# Fitting a minibinder to a strand of an RCK N-terminal domain-containing protein

Let's begin with the surface the binder covers. Our target, an RCK N-terminal domain-containing protein, presents a short strand of hydrophobic residues flanked by polar loops, with two glutamates on a helix nearby. A 93-residue minibinder lays its seventh strand alongside, backbone to backbone.

The target: MLIFGHPLINMQKFSHYKNIFIKTNVNCFDYNEQNIKSAKEEKVDFAIYVKNDDEVLLSNALGAKYILIEDENLAKIASKMAEFYMFDSKILFLLDNLENNLKKAYELSVDGVCLKSHIRQS

The starting binder: NVLDPDAPYPVPVVIVTLDGDNPTVRVENESPGVTIILRARARRDGDAVVIDLRVENVDIRLKVRLILPDGRVKEWTFLLPAGVAYVIRLPIN

Co-folded model of the target and the binder:
Amino acid sequence: MLIFGHPLINMQKFSHYKNIFIKTNVNCFDYNEQNIKSAKEEKVDFAIYVKNDDEVLLSNALGAKYILIEDENLAKIASKMAEFYMFDSKILFLLDNLENNLKKAYELSVDGVCLKSHIRQS
Amino acid sequence: NVLDPDAPYPVPVVIVTLDGDNPTVRVENESPGVTIILRARARRDGDAVVIDLRVENVDIRLKVRLILPDGRVKEWTFLLPAGVAYVIRLPIN
Repeated sequence: MLIFGHPLINMQKFSHYKNIFIKTNVNCFDYNEQNIKSAKEEKVDFAIYVKNDDEVLLSNALGAKYILIEDENLAKIASKMAEFYMFDSKILFLLDNLENNLKKAYELSVDGVCLKSHIRQS
Repeated sequence: NVLDPDAPYPVPVVIVTLDGDNPTVRVENESPGVTIILRARARRDGDAVVIDLRVENVDIRLKVRLILPDGRVKEWTFLLPAGVAYVIRLPIN
């Protein structure tokens, strides 16, 4: 299980994309094909906040490093897609805190969890 | 690293003047008591200006000023840790 945001676990930094990519970070944004094109052109790592099944499938096909999911039902569906289609993208379930939430993550069969506080404003 | 937004930082200015497809970059990085080592390059990508930027030695509050062909001036401020490479994408419209 991948865990982003634990102070003792050294993971790549995440940042929200508005106008600025950080070349060493995972750059996070809502599903937007112009932003995806820009991230790919600049050869930066990116993660996508997905809202539906099509965005899950397309985010993987377009080369997102991570797929960020807040909704439990979508996370369960995305995990099954990721297993069946052998995604290169990793499915991360978004959490407010780690306490009592890791069990939920492995019950959803996601690849990992990401604290919302791990994703900084730029 | 998380920078304190209330702390004093040097405030260099990157000025991008857009004339057709070839933006020009001027850097105003003079600060009392601090030498700022900052590199910036700009290019046009359709409806955006893209700035490749790195500050080597000091955390900064960067001001970016985009001067458009019609005389409009757009300005942004970013709080940037040193030692990291940035790609800044600015809408022209």

Every structure and every effect on binding here is a computational prediction, and none is measured. We build each mutant on the best design so far, which I'll call the template, and compare the two.

## Isoleucine 88 to methionine

We start on the binder's seventh strand, changing isoleucine 88 to methionine. Ile88 rests against target Ile20. Per the prediction, this substitution appears to compromise binding. The mutant has no reliable placement on the target, so I can only infer that a longer side chain fits poorly here.

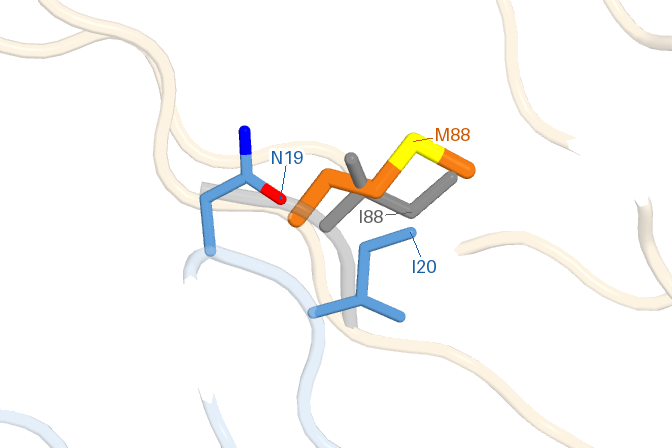
Isoleucine 88 to methionine, with the old side chain gray, the new one orange, and target Asn19 and Ile20 blue. In every panel, a dashed line is a polar contact in that particular model; a bond that most other predictions lack is treated as absent in the text.

## Leucine 90 to aspartate

Now we change the binder's leucine 90 to aspartate. Leu90 only grazes target Asn19. The predicted outcome for binding is a decline. The new contacts are uncertain, and the faint old one explains little, though aspartate is generally a poor strand former.

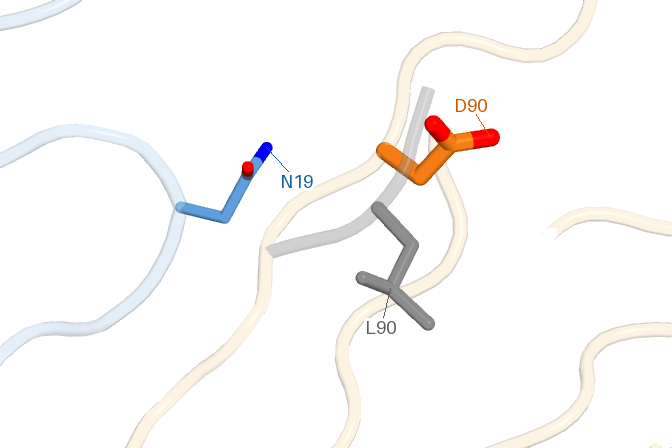
Leucine 90 to aspartate, overlaid on the template's pose, with target Asn19.

## Valine 87 to leucine

Take valine 87 to leucine. Binder Val87 shares a backbone hydrogen bond with target Phe21 and nestles among the target's Phe21, Lys23 and Glu42. Relative to the template, the substitution is predicted to disfavor complex formation. No dependable bound structure emerges. Perhaps the site prefers valine's compact shape, which branches close to the backbone and suits strands.

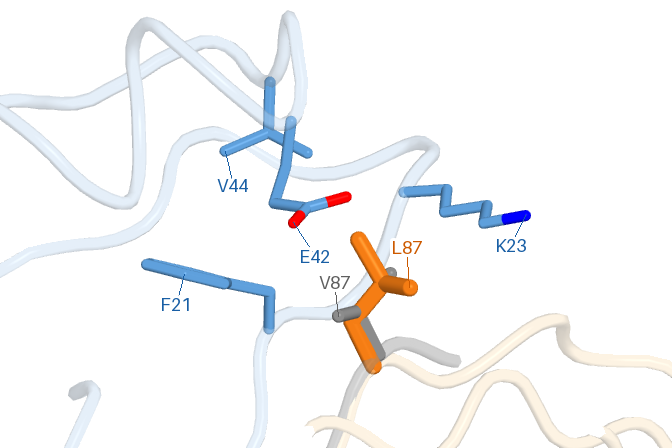
Valine 87 to leucine, with target Phe21, Lys23, Glu42 and Val44.

## Aspartate 52 to leucine and phenylalanine 78 to tryptophan

This mutant combines aspartate 52 to leucine with phenylalanine 78 to tryptophan. Binder Asp52, on strand four, forms a salt bridge with target Lys23 but sits near the like charge of target Glu42. Binder Phe78, on strand six, covers target Asn19 and Ile20.

I'd call the pair a predicted loser for binding. Its placement is unresolved, and the cause could be the missing salt bridge, the larger ring, or both.

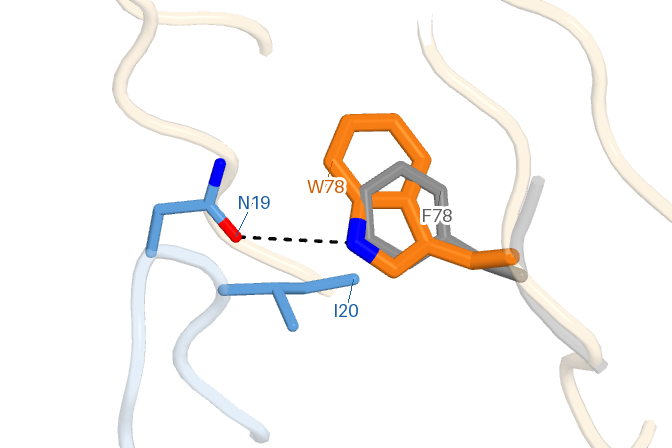
Phenylalanine 78 to tryptophan, with target Asn19 and Ile20.

## Leucine 80 to tyrosine

Farther along the binder's sixth strand, we change leucine 80 to tyrosine. Leu80 just brushes target Ile20. In the model, it seems this mutant binds less strongly than the template. Without a trustworthy complex, my guess is that a rigid ring is hard to accommodate here.

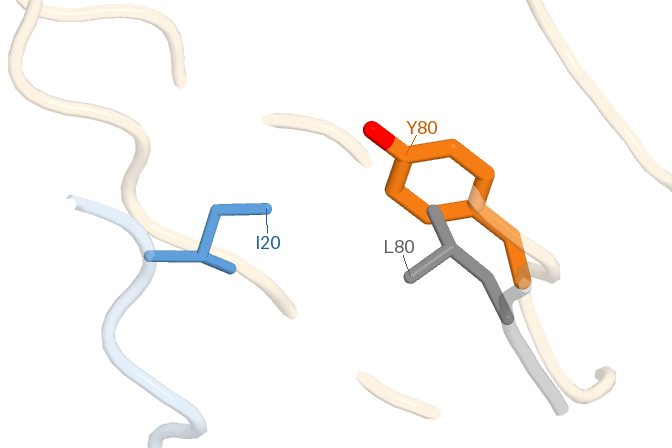
Leucine 80 to tyrosine, with target Ile20.

## Valine 87 to glutamate

Consider valine 87 to glutamate. The binder's valine touches target Phe21 and two oppositely charged target residues, Lys23 and Glu42. Per the calculation, the substitution appears to compromise binding. I have no firm contacts to report, but repulsion from Glu42 or the loss of valine's fit may outweigh any attraction to Lys23.

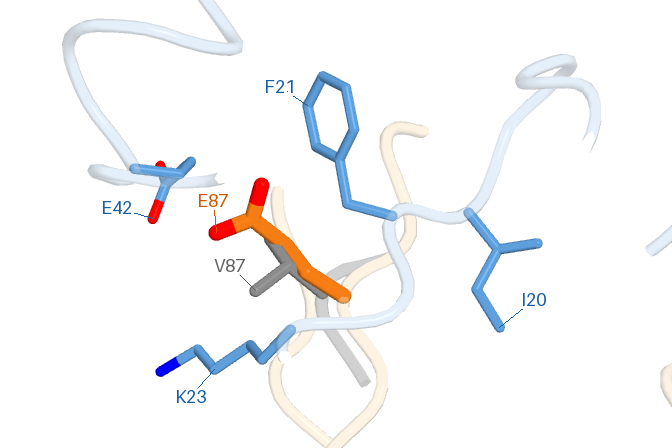
Valine 87 to glutamate, overlaid on the template's pose, with target Ile20, Phe21, Lys23 and Glu42.

## Isoleucine 88 to tryptophan

Here we change the binder's isoleucine 88 to tryptophan, where it meets target Ile20. The computed outcome is a decline in binding. The mutant finds no convincing position, and alongside the methionine result, this suggests limited room for larger side chains.

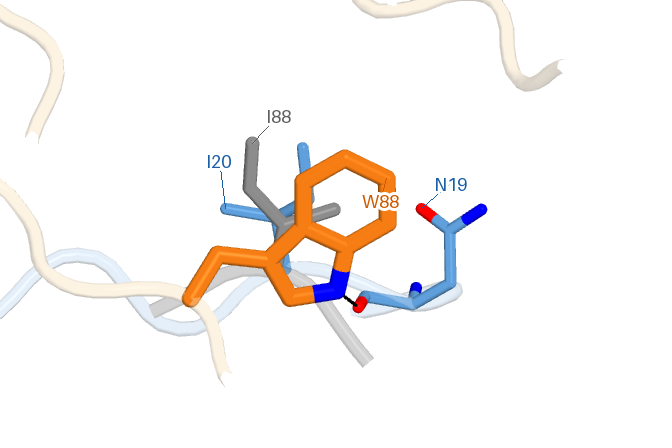
Isoleucine 88 to tryptophan, with target Asn19 and Ile20.

## Tyrosine 86 to glutamine and valine 87 to glutamate

Next we pair tyrosine 86 to glutamine with valine 87 to glutamate. Binder Tyr86 lies across target Ile20 and Ile22, while its neighbor Val87 meets target Phe21, Lys23 and Glu42. Relative to the template, the pair seems to disfavor the modelled complex, whose geometry becomes uncertain. The glutamate is already unfavorable alone, so we can't assign the glutamine a share.

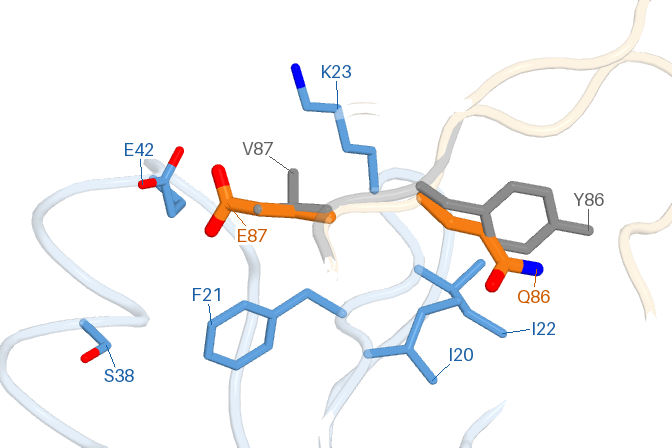
Tyrosine 86 to glutamine and valine 87 to glutamate, overlaid on the template's pose, with target Ile20, Phe21, Ile22, Lys23, Ser38 and Glu42.

## Alanine 85 to tyrosine

In the loop entering strand seven, we change alanine 85 to tyrosine. Binder Ala85 leans on target Lys23, and their backbones share a hydrogen bond. I'd call this substitution a loser for predicted binding. The bound arrangement is unclear, but the ring may crowd the end of the strand pairing.

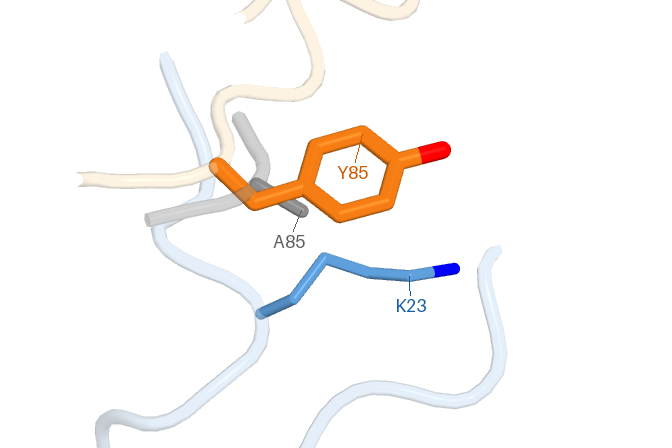
Alanine 85 to tyrosine, with target Lys23.

## Alanine 85 to aspartate

At that same contact with target Lys23, we change the binder's alanine 85 to aspartate. It seems from the prediction that this mutant binds far more strongly than the template, so it becomes our new template.

Asp85 keeps the backbone hydrogen bond and the packing, and binder Val84 now rests on target Ile22. A small acid beside a lysine plausibly adds electrostatic attraction, although no salt bridge appears between them.

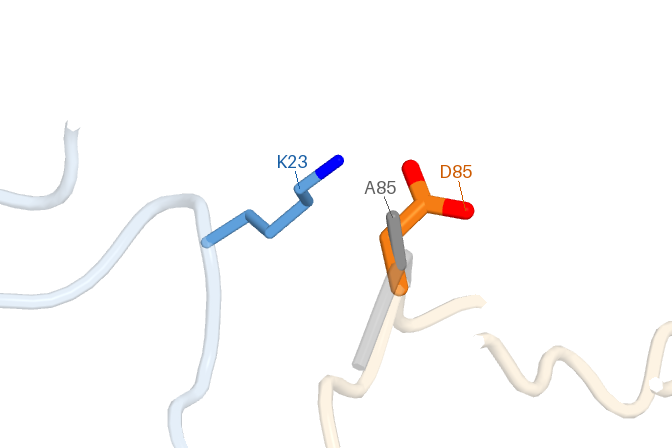
Alanine 85 to aspartate, with target Lys23.

## Phenylalanine 78 to isoleucine and valine 87 to phenylalanine

With Asp85 in place, we combine phenylalanine 78 to isoleucine and valine 87 to phenylalanine. Binder Phe78 contacts target Asn19 and Ile20, and binder Val87 contacts target Phe21, Lys23 and Glu42. Per the model, the pair appears to compromise binding severely. No reliable complex results. Lost coverage at 78 and crowding at 87 are both plausible causes.

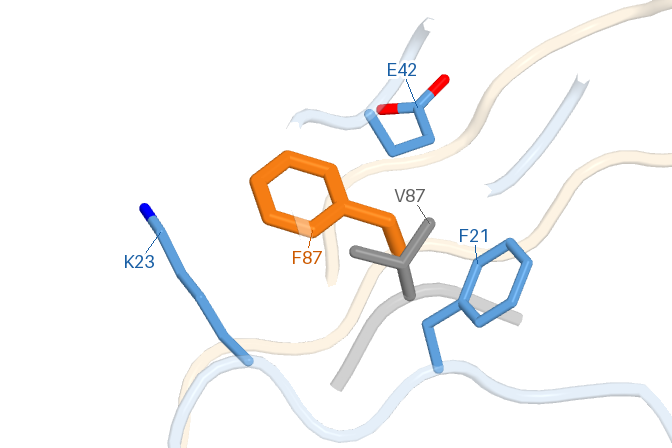
Valine 87 to phenylalanine, with target Phe21, Lys23 and Glu42.

## Asparagine 1 to tyrosine and phenylalanine 78 to valine

We make two changes to the binder: asparagine 1 to tyrosine and phenylalanine 78 to valine. In this template Asn1 only skims target Arg120, while Phe78 sits against target Asn19 and Ile20. The predicted outcome is a steep decline in binding, with no clear docking position. I suspect the missing phenylalanine ring, but this mutant can't separate the two substitutions.

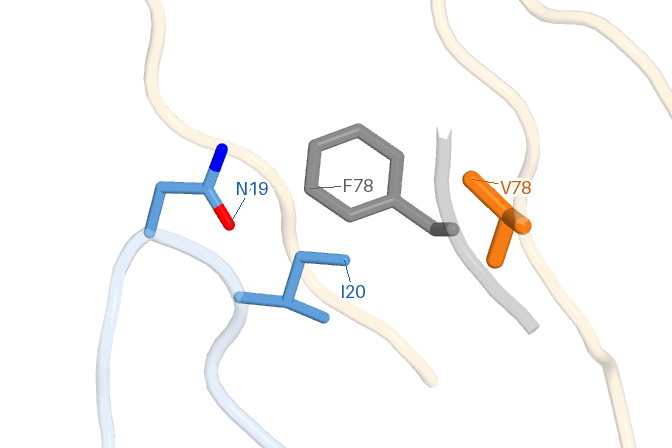
Phenylalanine 78 to valine, with target Asn19 and Ile20.

## Valine 2 to aspartate

Near the binder's amino terminus, we change valine 2 to aspartate. Val2, a loop residue, has no consistent contact with the target. Relative to the template, the substitution is predicted to favor complex formation, and we carry it forward. Asp2 forms a salt bridge with target Arg120, which likely adds an anchor outside the paired strands.

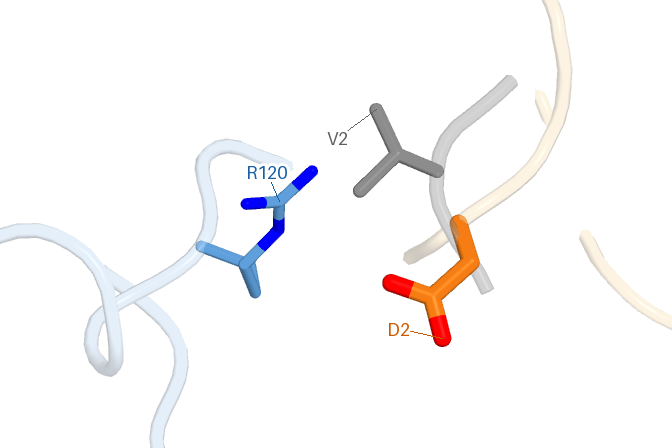
Valine 2 to aspartate, with target Arg120.

## Proline 81 to glutamate and isoleucine 88 to alanine

Now take proline 81 to glutamate together with isoleucine 88 to alanine. Binder Pro81 sits in a loop without any lasting target contact, and binder Ile88 touches target Ile20. I'd call the pair a big winner for predicted binding, and both substitutions join the template.

Glu81 has no regular partner on the target either, and Ala88 still reaches Ile20. Elsewhere, binder Asp2 gains packing and a salt bridge with target Lys13, binder Trp76 meets target Asn19, and binder Arg89 stops packing against target Ser38. A smaller residue at 88 may let the binder settle better, consistent with the methionine and tryptophan results, but replacing the proline could matter too.

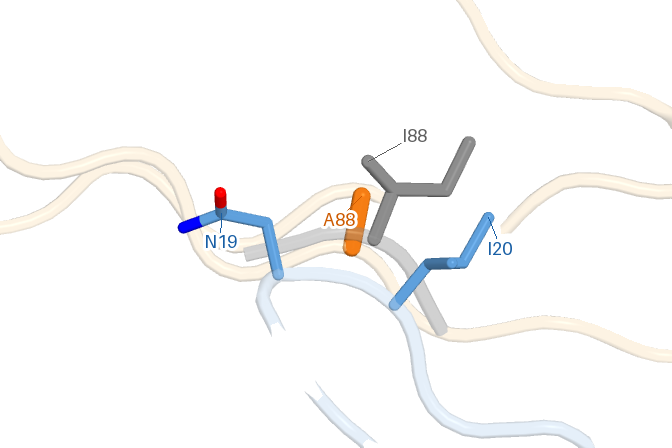
Isoleucine 88 to alanine, with target Asn19 and Ile20.

## Valine 87 to arginine

We change the binder's valine 87 to arginine, in its site among target Phe21, Lys23 and Glu42. In the calculation, this mutant seems to bind far less strongly than the template.

Arg87 keeps the backbone bond to Phe21 and gives Glu42 both a salt bridge and a hydrogen bond to its backbone. Yet it no longer packs against Phe21, and it brings positive charge near Lys23. Binder Asp2 also lets go of target Lys13. The new bonds apparently can't repay those costs.

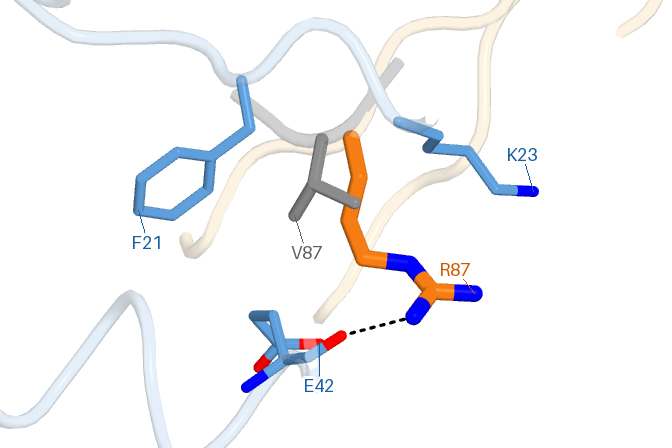
Valine 87 to arginine, with target Phe21, Lys23 and Glu42.

## Leucine 80 to methionine

Next is leucine 80 to methionine, where the binder makes a glancing contact with target Ile20. Per the prediction, the substitution appears to be neutral, so the template keeps leucine. Met80 makes no persistent target contact, which suggests that the light touch contributes little.

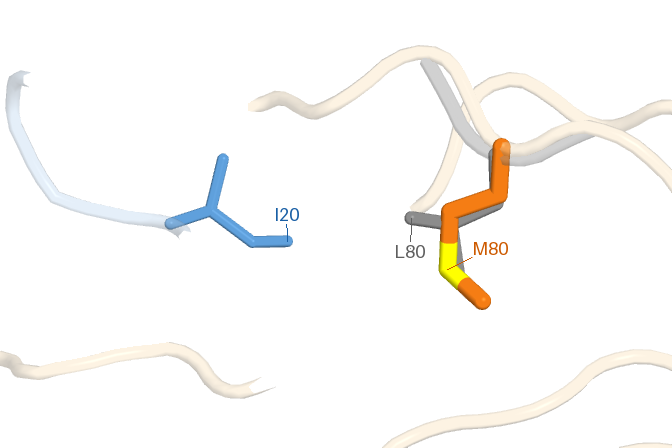
Leucine 80 to methionine, with target Ile20.

## Phenylalanine 78 to alanine

We change the binder's phenylalanine 78 to alanine. The template's ring lies on target Asn19 and Ile20. The computed outcome for binding is a large decline.

Ala78 has no stable hold on the target, and the binder shifts. Its Asp52 regains a salt bridge with target Lys23, while its Asp2 loses the one with target Lys13. Because this substitution comes alone, I infer that the ring helps seat the whole binder.

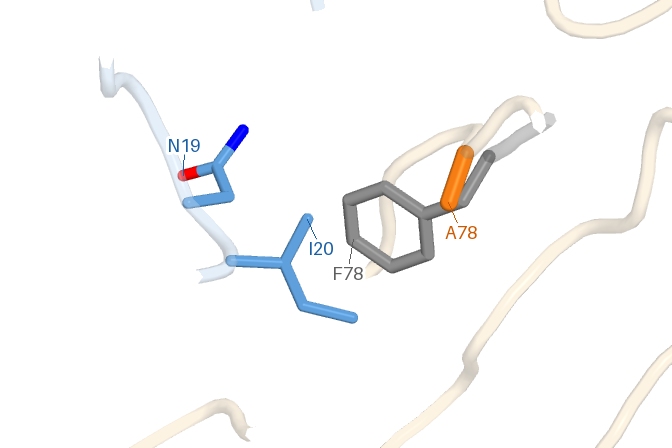
Phenylalanine 78 to alanine, with target Asn19 and Ile20.

## Aspartate 2 to tyrosine

Consider aspartate 2 to tyrosine. Binder Asp2 lies against target Lys13 and forms a salt bridge with it. Relative to the template, the substitution seems to leave predicted complex formation about the same, and aspartate stays.

Tyr2 rests on target Lys13 and Arg120 and hydrogen-bonds to the backbone of target His118. Those contacts probably make up for the salt bridge, so negative charge doesn't look essential here.

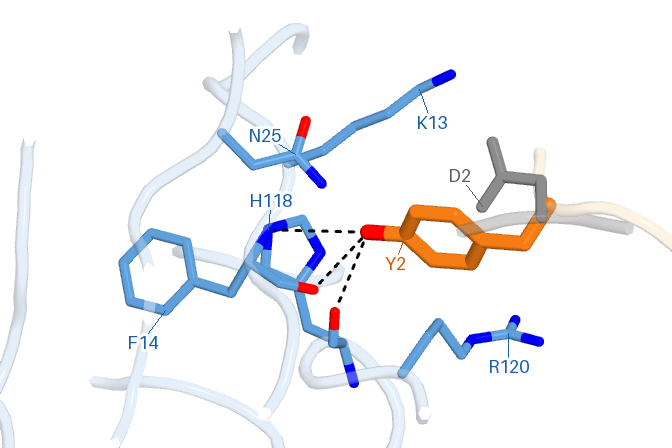
Aspartate 2 to tyrosine, with target Lys13, Phe14, Asn25, His118 and Arg120.

## Valine 87 to histidine

Take valine 87 to histidine, where the binder touches target Phe21, Lys23 and Glu42. I'd call this substitution a heavy loser for predicted binding. The mutant can't be placed with confidence. As with the other replacements here, a larger side chain probably fails to reproduce valine's fit.

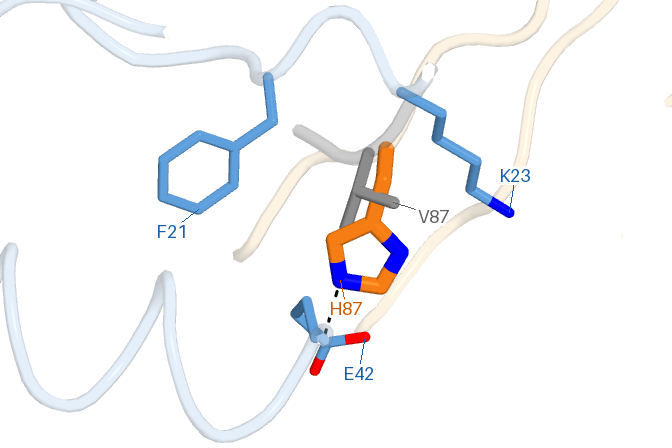
Valine 87 to histidine, with target Phe21, Lys23 and Glu42.

## What this target wants from a binder

The best design in the series carries Asp2, Glu81, Asp85 and Ala88. It is predicted to bind far better than the starting binder, and its interface is modelled with confidence.

Its sequence: NDLDPDAPYPVPVVIVTLDGDNPTVRVENESPGVTIILRARARRDGDAVVIDLRVENVDIRLKVRLILPDGRVKEWTFLLEAGVDYVARLPIN

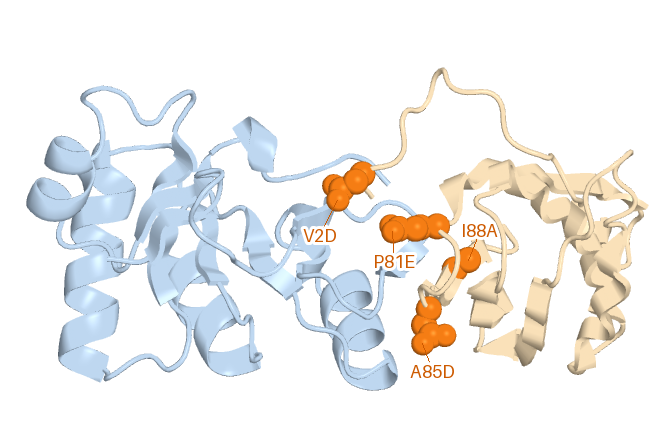
The whole final complex, with the target pale blue, the binder pale orange, and side chains that differ from the start as orange spheres.

The predictions favor a binder that pairs backbones with the target, joining binder positions 85, 87 and 89 to target Lys23, Phe21 and Asn19, respectively. Along that stretch they prefer a small acid at 85 and compact, hydrophobic valine at 87. Alanine suits 88, though we only see it together with Glu81.

Around the pairing, the favored design covers the target with aromatic rings. Binder Phe78, on target Asn19 and Ile20, has the clearest support. Binder Tyr86 spans target Ile20 and Ile22, and binder Trp76 meets target Asn19, but neither is tested alone. At binder position 2, aspartate and tyrosine engage the target's basic loop residues about equally well.

The predictions argue against bulky residues at binder positions 85 and 88, tyrosine at 80, aspartate at 90, and removing the ring at 78. They also disfavor every larger or charged replacement tried at 87, even one that gains a salt bridge.